# Fitting a helical minibinder to RfaH

A protein surface that mixes oily side chains with charged and polar ones sets a binder a double task: cover the hydrocarbon, and offer partners to any polar groups that lose their water. Here that surface belongs to RfaH, a transcription/translation regulatory transformer protein from Legionellales.

The target sequence, possibly a single domain: MYEDSRWYLVQCKPRESFRAELHLSNQGYQCFHPTYPVKKQISGLVKTVNFPLFPYYLFVLLSATSTWSTIRSTRGVNRLVSFNGIPASLDHNIIDGLQRHCARLNGHEAPPLFNCGDRVLITDGCFKELEAIVIATKGEERVSLLLNLFNRQQSLDLPISALKICR

The starting minibinder, 67 residues long: SEEAEEIEERLYQEMDANFQEFYQVLLALSKSGDSEDSEKIFAKAFRKYQKGVSPLYKKILKIREKQ

The two are predicted to dock like this:
Amino acid sequence: MYEDSRWYLVQCKPRESFRAELHLSNQGYQCFHPTYPVKKQISGLVKTVNFPLFPYYLFVLLSATSTWSTIRSTRGVNRLVSFNGIPASLDHNIIDGLQRHCARLNGHEAPPLFNCGDRVLITDGCFKELEAIVIATKGEERVSLLLNLFNRQQSLDLPISALKICR
Amino acid sequence: SEEAEEIEERLYQEMDANFQEFYQVLLALSKSGDSEDSEKIFAKAFRKYQKGVSPLYKKILKIREKQ
């Protein structure tokens, strides 16, 4: 019975994959929309948010007996994806593997926002608009930086609120 | 605008093409069954996908923010 079903790839509108998942689920479709934690700087603060593993995509479980026609008209959905005229789908075993991968990512703390060697832009203070290299992080609030000023290397400790990633 | 919509559609098609490469790897892994190298093959393909999709995603977001 479940062997007659496959997971079909759905392309979502920009930033609307969670909206698409919600509306598809409310219509009774079984969705797979994997996410993992990332750290982002929001208003000068570091926060952990869930980010889609596949931006703009999710999977819907469909079989020959499923209603396919309403998927394309669902809010947040752009289209069902086909490659060479064949609807893109994956077997349960591959989706199960993706679920296990996603569970491992969610079971670990999100990677630090700032890493040794990262390039950053200073956004506040007397060094505003200068680029620097991360030497070390000091907890969640401060970063030690190396910058080249007037042909001299200087090290500084600044709060993360005064920095943006350049990578 | 009509030009922005055309550019966005091309970017969506590029996103699908990028995902298609990853999708073909997933299909190959499904057909070959479990191997000791399956996780390495998956991880390599996933990293390639992420590198390809990141700039496309940023471009689409910028277009929608300007419109």
């Amino acid at each position: 019975m479940y062997e007659d079903s496959r997971w079909y790839l759905v392309q979502c509108k920009p930033r609307e994959s969670f909206r698409a998942e919600l509306h598809l689920s409310n219509q009774g479709y079984q969705c797979f929309h994997p996410t993992y934690p990332v750290k982002k700087q929001i208003s000068g603060l570091v926060k952990t948010v869930n980010f889609p593993l596949f931006p703009y995509y999710l999977f819907v479980l469909l079989s020959a007996t499923s209603t396919w026609s309403t998927i394309r008209s669902t809010r947040g959905v752009n289209r069902l994806v086909s490659f060479n005229g064949i609807p893109a789908s994956l077997d349960h075993n591959i989706i199960d593997g993706l679920q296990r991968h996603c569970a491992r990512l969610n079971g670990h703390e999100a990677p630090p926002l700032f890493n040794c060697g990262d390039r950053v832009l200073i956004t506040d203070g007397c060094f505003k608009e200068l680029e620097a290299i991360v030497i070390a992080t000091k907890g969640e609030e401060r970063v030690s930086l190396l910058l080249n000023l007037f042909n001299r290397q200087q090290s500084l400790d600044l709060p993360i609120s005064a920095l943006k990633i350049c990578r | 605008s009509e030009e922005a919509e055309e550019i966005e559609e091309r970017l969506y098609q590029e996103m699908d093409a990028n995902f298609q490469e990853f999708y073909q790897v997933l299909l190959a892994l499904s057909k070959s069954g479990d191997s000791e190298d399956s996780e390495k093959i998956f991880a390599k393909a996933f990293r390639k996908y992420q590198k390809g999709v990141s700039p496309l995603y940023k471009k689409i977001l910028k277009i929608r923010e300007k419109q």

The binder meets the target with two helices. Each round applies one or more swaps to the baseline, the best design so far. All structures are predictions, and every verdict on binding is computed from them rather than measured.

## Helix 1 and the aromatic patch

Round 1. If we introduce Q20K, S30G and E39Q, we see tighter predicted binding. The binder's Lys20 rests on target Phe83 as glutamine did, Gly30 gives up most of serine's contact with target Ile94, and Gln39 on helix 2 grazes target Arg104. Elsewhere, binder Tyr12 gains a backbone hydrogen bond to target Gln11, while Asp16 and Leu27 settle against target Val81 and Leu90. Helix 1 may sit better overall, though no single swap can claim credit. All three carry forward.

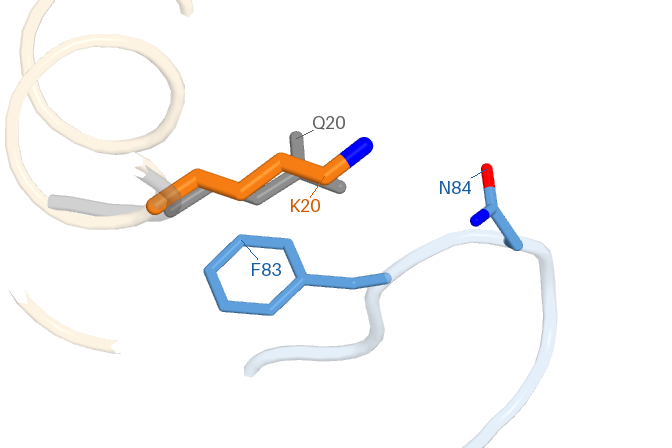
Q20K beside target Phe83 and Asn84, with the old side chain gray, the new one orange and target residues blue. Only one of the repeated predictions is pictured each time, with dashes for its possible hydrogen bonds; the description keeps to bonds found in a majority of the models.

Round 2. Introduced into the baseline, F19N produces a large loss in predicted binding. Binder Phe19 nestles among target Leu9, Phe54 and Tyr57. The small, polar asparagine hydrogen-bonds to that tyrosine but leaves the other two, and the pose shifts, breaking the salt bridge from binder Glu9 to target Arg79. A hydrogen bond seems poor payment for a buried ring, and Phe19 stays.

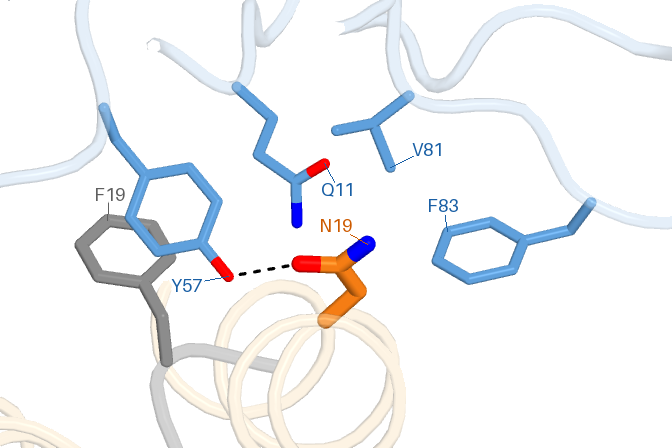
F19N near target Gln11, Tyr57, Val81 and Phe83, with the old binder laid onto the new pose.

## The end of helix 2

Round 3. As a result of L61E and R64H, predicted affinity is gained. Binder Leu61 simply leans on target Arg15, whereas glutamate forms a salt bridge with it and a hydrogen bond to target Tyr56. Binder Arg64 only brushes target Lys13 and Pro14, while histidine lies against the proline and makes a backbone hydrogen bond to Arg15. Both swaps make the binder less positive, which plausibly suits this basic corner. They join the baseline together.

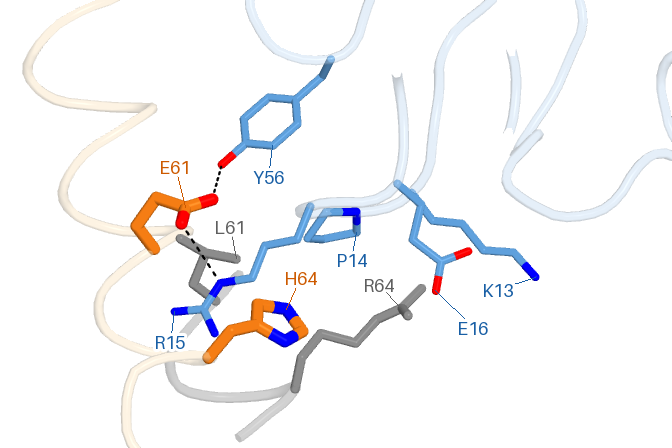
L61E and R64H with target Lys13, Pro14, Arg15, Glu16 and Tyr56.

## Along the face of helix 1

Round 4. On the matter of Y23F, predicted binding suffers. Either ring covers target Phe83, Ala88, Ser89 and Leu90, but phenylalanine lacks the hydroxyl that bonds to the backbone of Ser89. That bond probably helps pin the helix to this target loop, and tyrosine is retained.

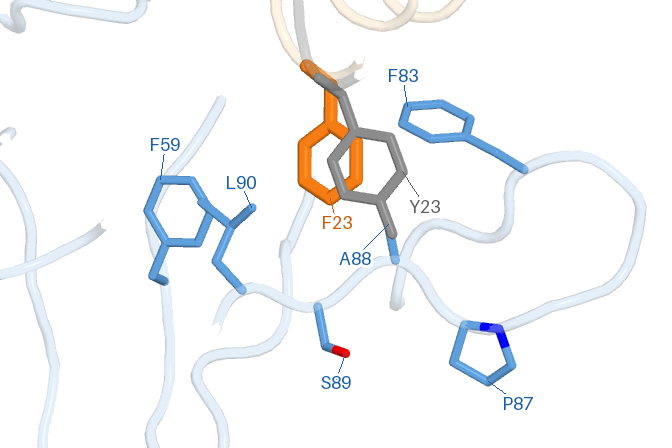
Y23F among target Phe83, Ala88, Ser89 and Leu90.

Round 5. If we introduce F19L and E65G, we see much looser modelled binding. Binder Leu19 still reaches target Leu9 and Tyr57 but misses Phe54, and binder Met15 loses its backbone hydrogen bond to target Tyr57. Position 65, in a binder loop, hardly meets target Arg15 either way. The missing ring is the likelier cause, though the swaps are not separated. Neither is kept.

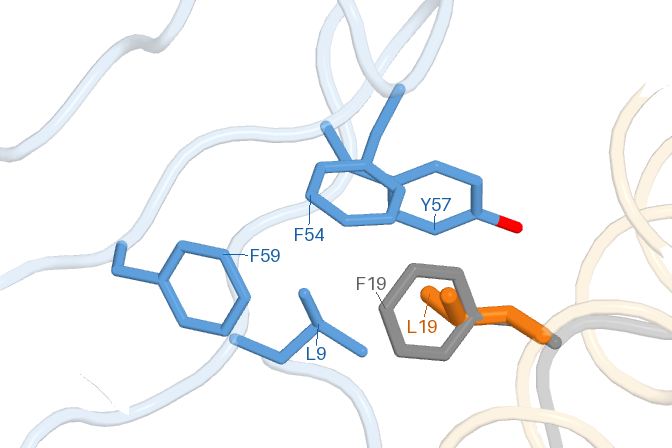
F19L beside target Leu9, Phe54, Tyr57 and Phe59.

Round 6. Introduced into the baseline, Y12D and F22G produce a steep loss in predicted binding. Binder Tyr12 had lain against target Gln11 and Pro14, and binder Phe22 against target Phe54. The variant cannot be placed reliably, so its contacts are unknown. Removing both rings sacrifices packing surface, and glycine may also loosen the helix. The pair is dropped.

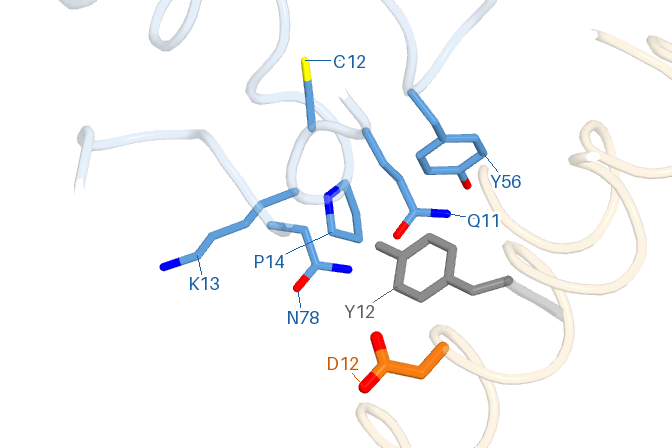
Y12D with target Gln11, Pro14, Tyr56 and Asn78.

Round 7. As a result of L27I and E61K, computed affinity is lost. Binder Ile27 makes firmer contact with target Leu90 than leucine did. Over on helix 2, however, Lys61 gives up glutamate's bonds to target Arg15 and Tyr56 and puts a positive charge beside the arginine. That reversal probably outweighs any better packing, and the baseline stands.

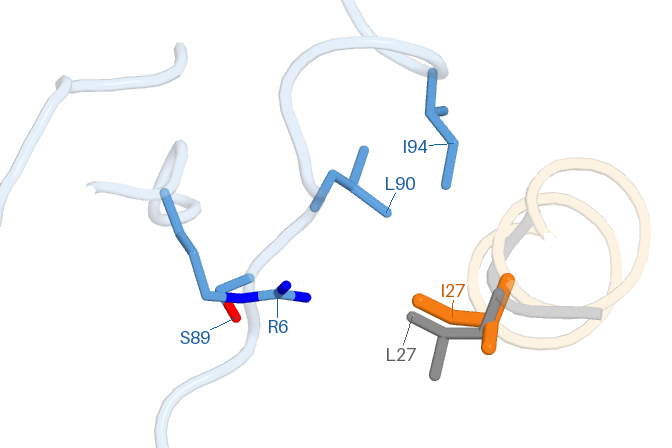
L27I near target Arg6, Ser89, Leu90 and Ile94.

Round 8. With Y12M, predicted binding improves. Tyrosine had touched target Gln11 and Pro14; methionine fits against target Gln11 and Tyr56 and restores the backbone hydrogen bond to Gln11 that disappeared in round 3. Binder Glu8 now covers target Pro14, and binder His64 rests on target Arg15. A flexible, unbranched side chain may follow this surface better than a rigid ring. Met12 enters the baseline.

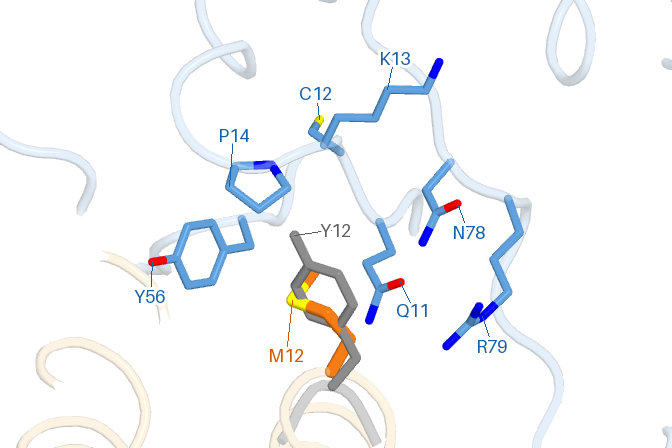
Y12M among target Gln11, Pro14, Tyr56 and Arg79.

Round 9. If we introduce M12Y, F19V and G30I, we see far looser predicted binding. No trustworthy arrangement emerges, so only the old contacts can guide us. The swaps undo the methionine gain, put a short, branched valine where a ring met target Leu9, Phe54 and Tyr57, and add bulk near target Asn93 and Ile94. Any could contribute, and none is kept.

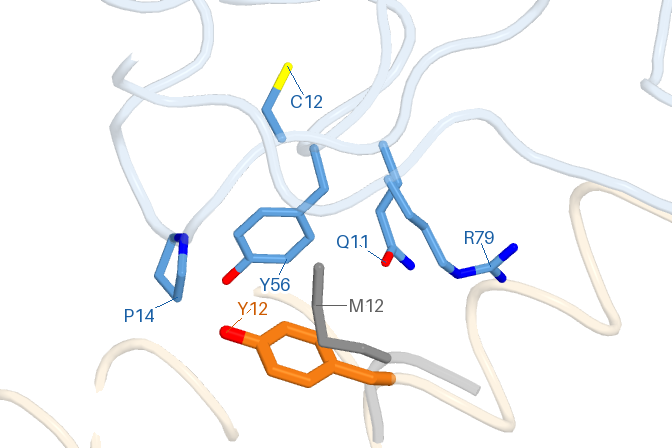
M12Y with target Gln11, Pro14, Tyr56 and Arg79.

## The rim and the polar patch

Round 10. Introduced into the baseline, E9N, M15L and K58E produce no net change in predicted binding. Binder Asn9 loses the salt bridge to target Arg79. Leu15 preserves methionine's packing against target Tyr56 and Tyr57, along with the backbone hydrogen bond, and binder position 58 has no lasting contact before or after. The bridge looks dispensable, but the swaps are not adopted.

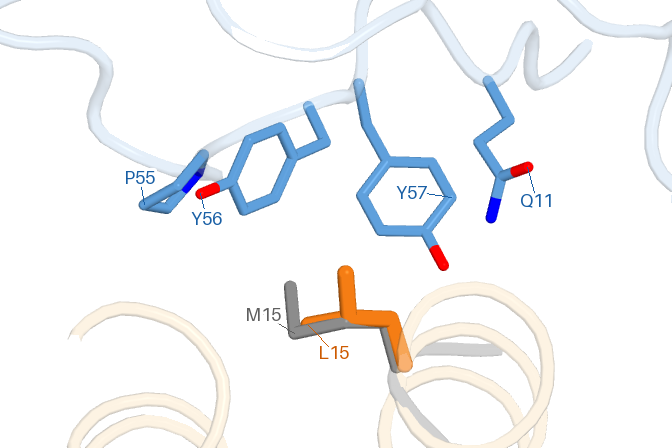
M15L beside target Gln11, Pro55, Tyr56 and Tyr57.

Round 11. As a result of E8W and G30H, predicted affinity falls. Binder Trp8 sits on target Pro14 as glutamate did. His30, replacing a glycine that scarcely reached the target, hydrogen-bonds to target Asp91 and presses against it and Ile94. These contacts do not explain the loss. Both swaps are discarded.

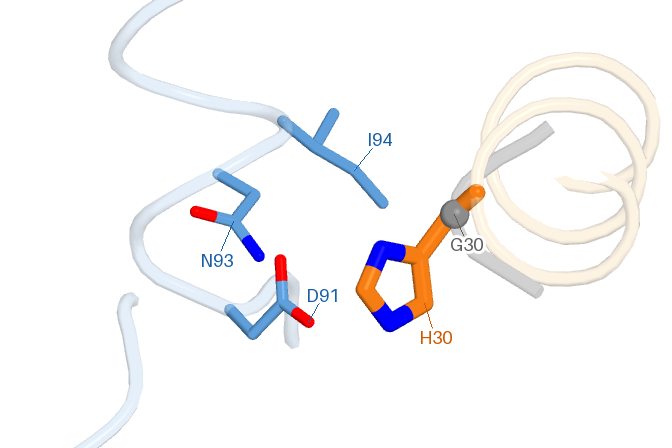
G30H near target Asp91, Asn93 and Ile94.

Round 12. On the matter of E9D and H64N, modelled binding is essentially unaffected. Binder Asp9 keeps the negative charge but, one carbon shorter, no longer pairs with target Arg79. Asn64 holds on to target Pro14 while losing histidine's contact with Arg15. Both trims seem tolerable, and the baseline is unchanged.

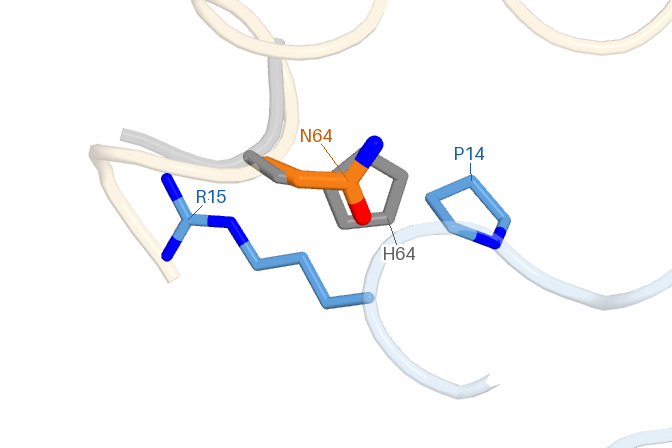
H64N beside target Pro14 and Arg15.

Round 13. If we introduce D16Y and L29M, we see much weaker predicted binding. Binder Asp16 hydrogen-bonds to target Gln11 and Tyr57 and forms a salt bridge with Arg79. Tyrosine trades that network for contact with target Phe83, and the polar links made by binder Glu9, Met12 and Met15 vanish too. Binder position 29 only skims target Ile94 in either form, so losing the compact carboxylate is the probable cause. Neither swap survives.

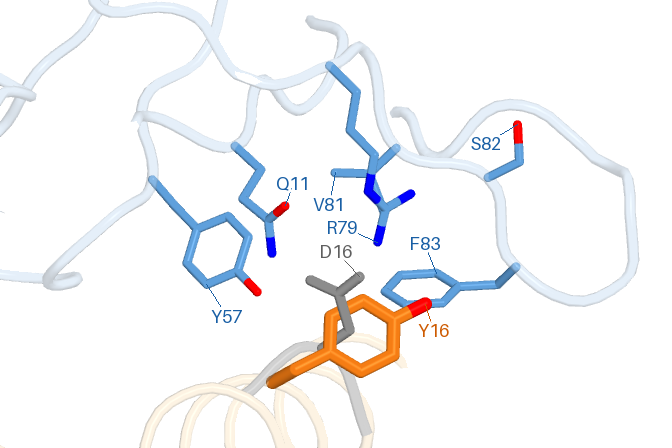
D16Y among target Gln11, Tyr57, Arg79 and Phe83.

Round 14. Introduced into the baseline, E8L leaves computed binding about level. Leucine lies on target Pro14 just as glutamate does, while binder His64 slips off target Arg15. Charge seems to matter little for covering this proline, and Glu8 remains.

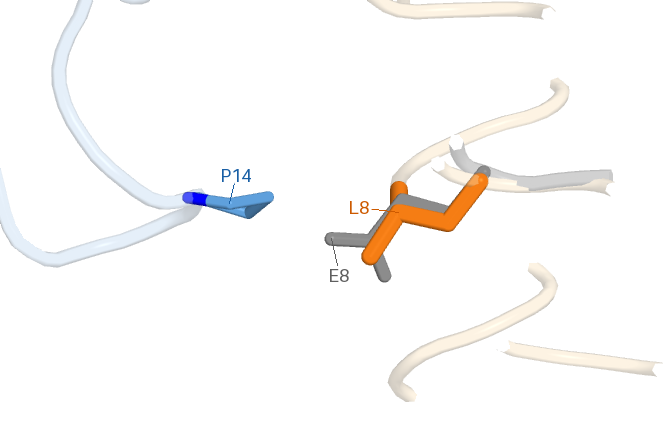
E8L beside target Pro14.

## The hydrophobic stretch and its borders

Round 15. As a result of Y23W and L26R, predicted affinity is lost. Binder Trp23 retains the hydrogen bond to the backbone of target Ser89 and most of tyrosine's packing. Arg26 still meets target Ile94 but loses leucine's contact with Leu90. A charge on this oily patch may be costly, though the larger ring could share the blame. The pair is set aside.

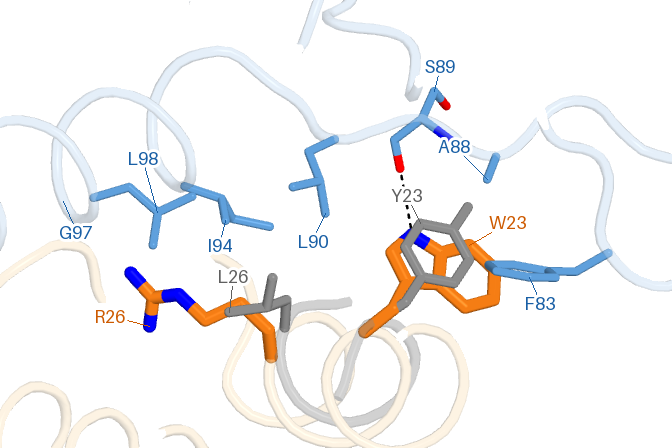
Y23W and L26R with target Phe83, Ala88, Ser89, Leu90 and Ile94.

Round 16. On the matter of F19E and G30L, predicted binding suffers badly. The binder finds no dependable placement. Glutamate would bring a charge among target Leu9, Phe54 and Tyr57, where the ring used to sit, and stripping its water is likely expensive. Leucine's added bulk near target Ile94 cannot be judged separately. Neither carries forward.

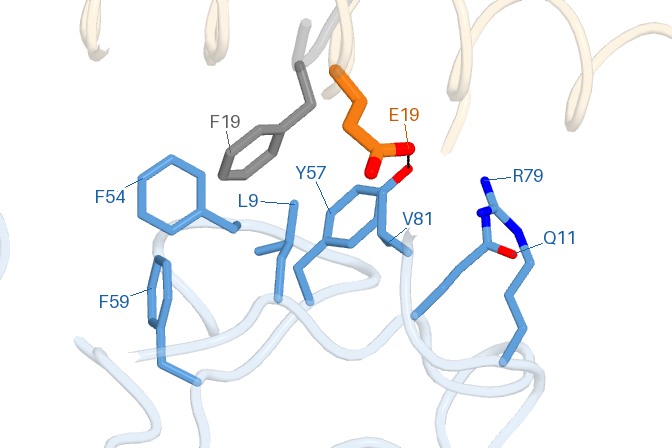
F19E with target Leu9, Phe54, Tyr57 and Phe59.

Round 17. If we introduce F19W, we see steady predicted binding. Tryptophan keeps phenylalanine's contacts with target Leu9, Phe54 and Tyr57 and extends to Phe59. The pocket apparently accepts a larger aromatic ring without rewarding it, so Phe19 stays.

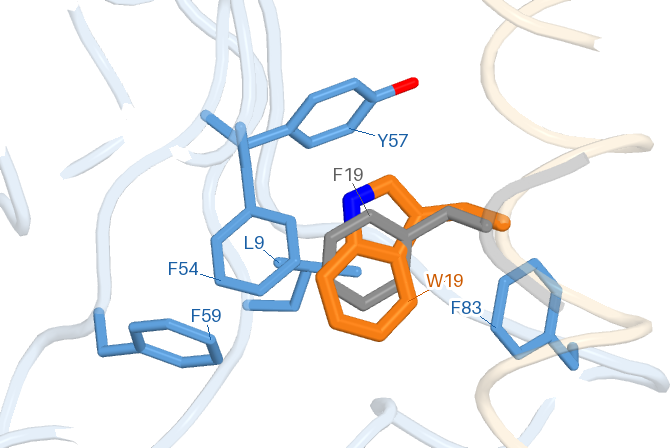
F19W among target Leu9, Phe54, Tyr57, Phe59 and Phe83.

Round 18. Introduced into the baseline, E9T produces no net change in expected binding. Threonine gives up the salt bridge to target Arg79 and finds no stable replacement. This lone swap supports the idea that the bridge adds little, perhaps because binder Asp16 already pairs with that arginine. The baseline holds.

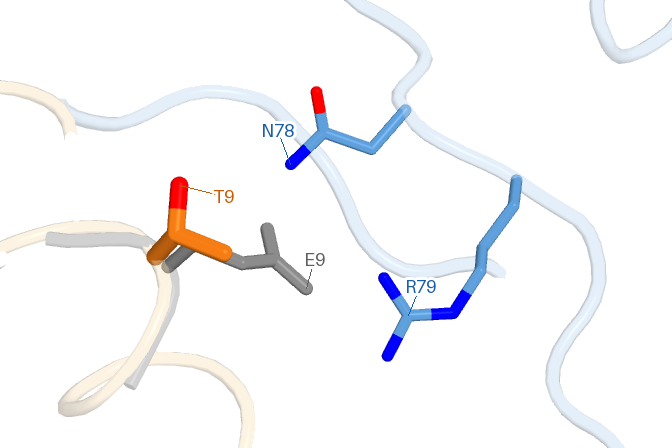
E9T near target Asn78 and Arg79.

## What RfaH asks of a binder

The best design is the baseline from round 8, carrying Y12M, Q20K, S30G, E39Q, L61E and R64H. Its predicted binding is far better than that of the starting design, and its interface is modelled with confidence.

Its sequence: SEEAEEIEERLMQEMDANFKEFYQVLLALGKSGDSEDSQKIFAKAFRKYQKGVSPLYKKIEKIHEKQ

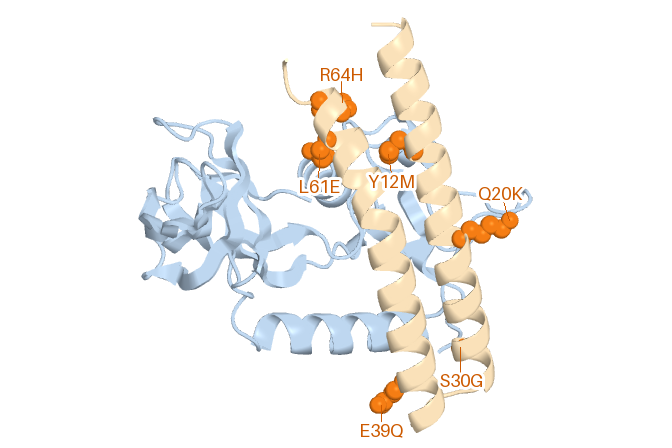
The whole final complex, with the target pale blue, the binder pale orange and side chains that differ from the start as orange spheres.

The predictions favor an aromatic ring at binder position 19, either phenylalanine or tryptophan, against target Leu9, Phe54 and Tyr57. Around it on helix 1, they favor aspartate at 16 for the target's Gln11, Tyr57 and Arg79, methionine over tyrosine at 12, and a ring at 23 that can donate a hydrogen bond to the backbone of target Ser89. Binder Phe22 and Leu26 extend the hydrophobic face, although they are only changed alongside other swaps.

On helix 2, the predictions favor glutamate at 61 opposite target Arg15, again on evidence from paired swaps. The binder's Phe42, Phe46, Tyr49, Tyr57 and Ile60 also line the interface but go untested. Binder positions 8, 9, 15 and 64 allow some variation.

The changes to avoid are those that accompany predicted losses: a smaller or polar residue at binder position 19, a bulky ring at 16, stripping positions 12 and 22 of their large side chains together, and positive charge at 26 or 61. Bulk at 30 also deserves caution, since every variant that replaces its glycine fares worse, though always in company with other swaps.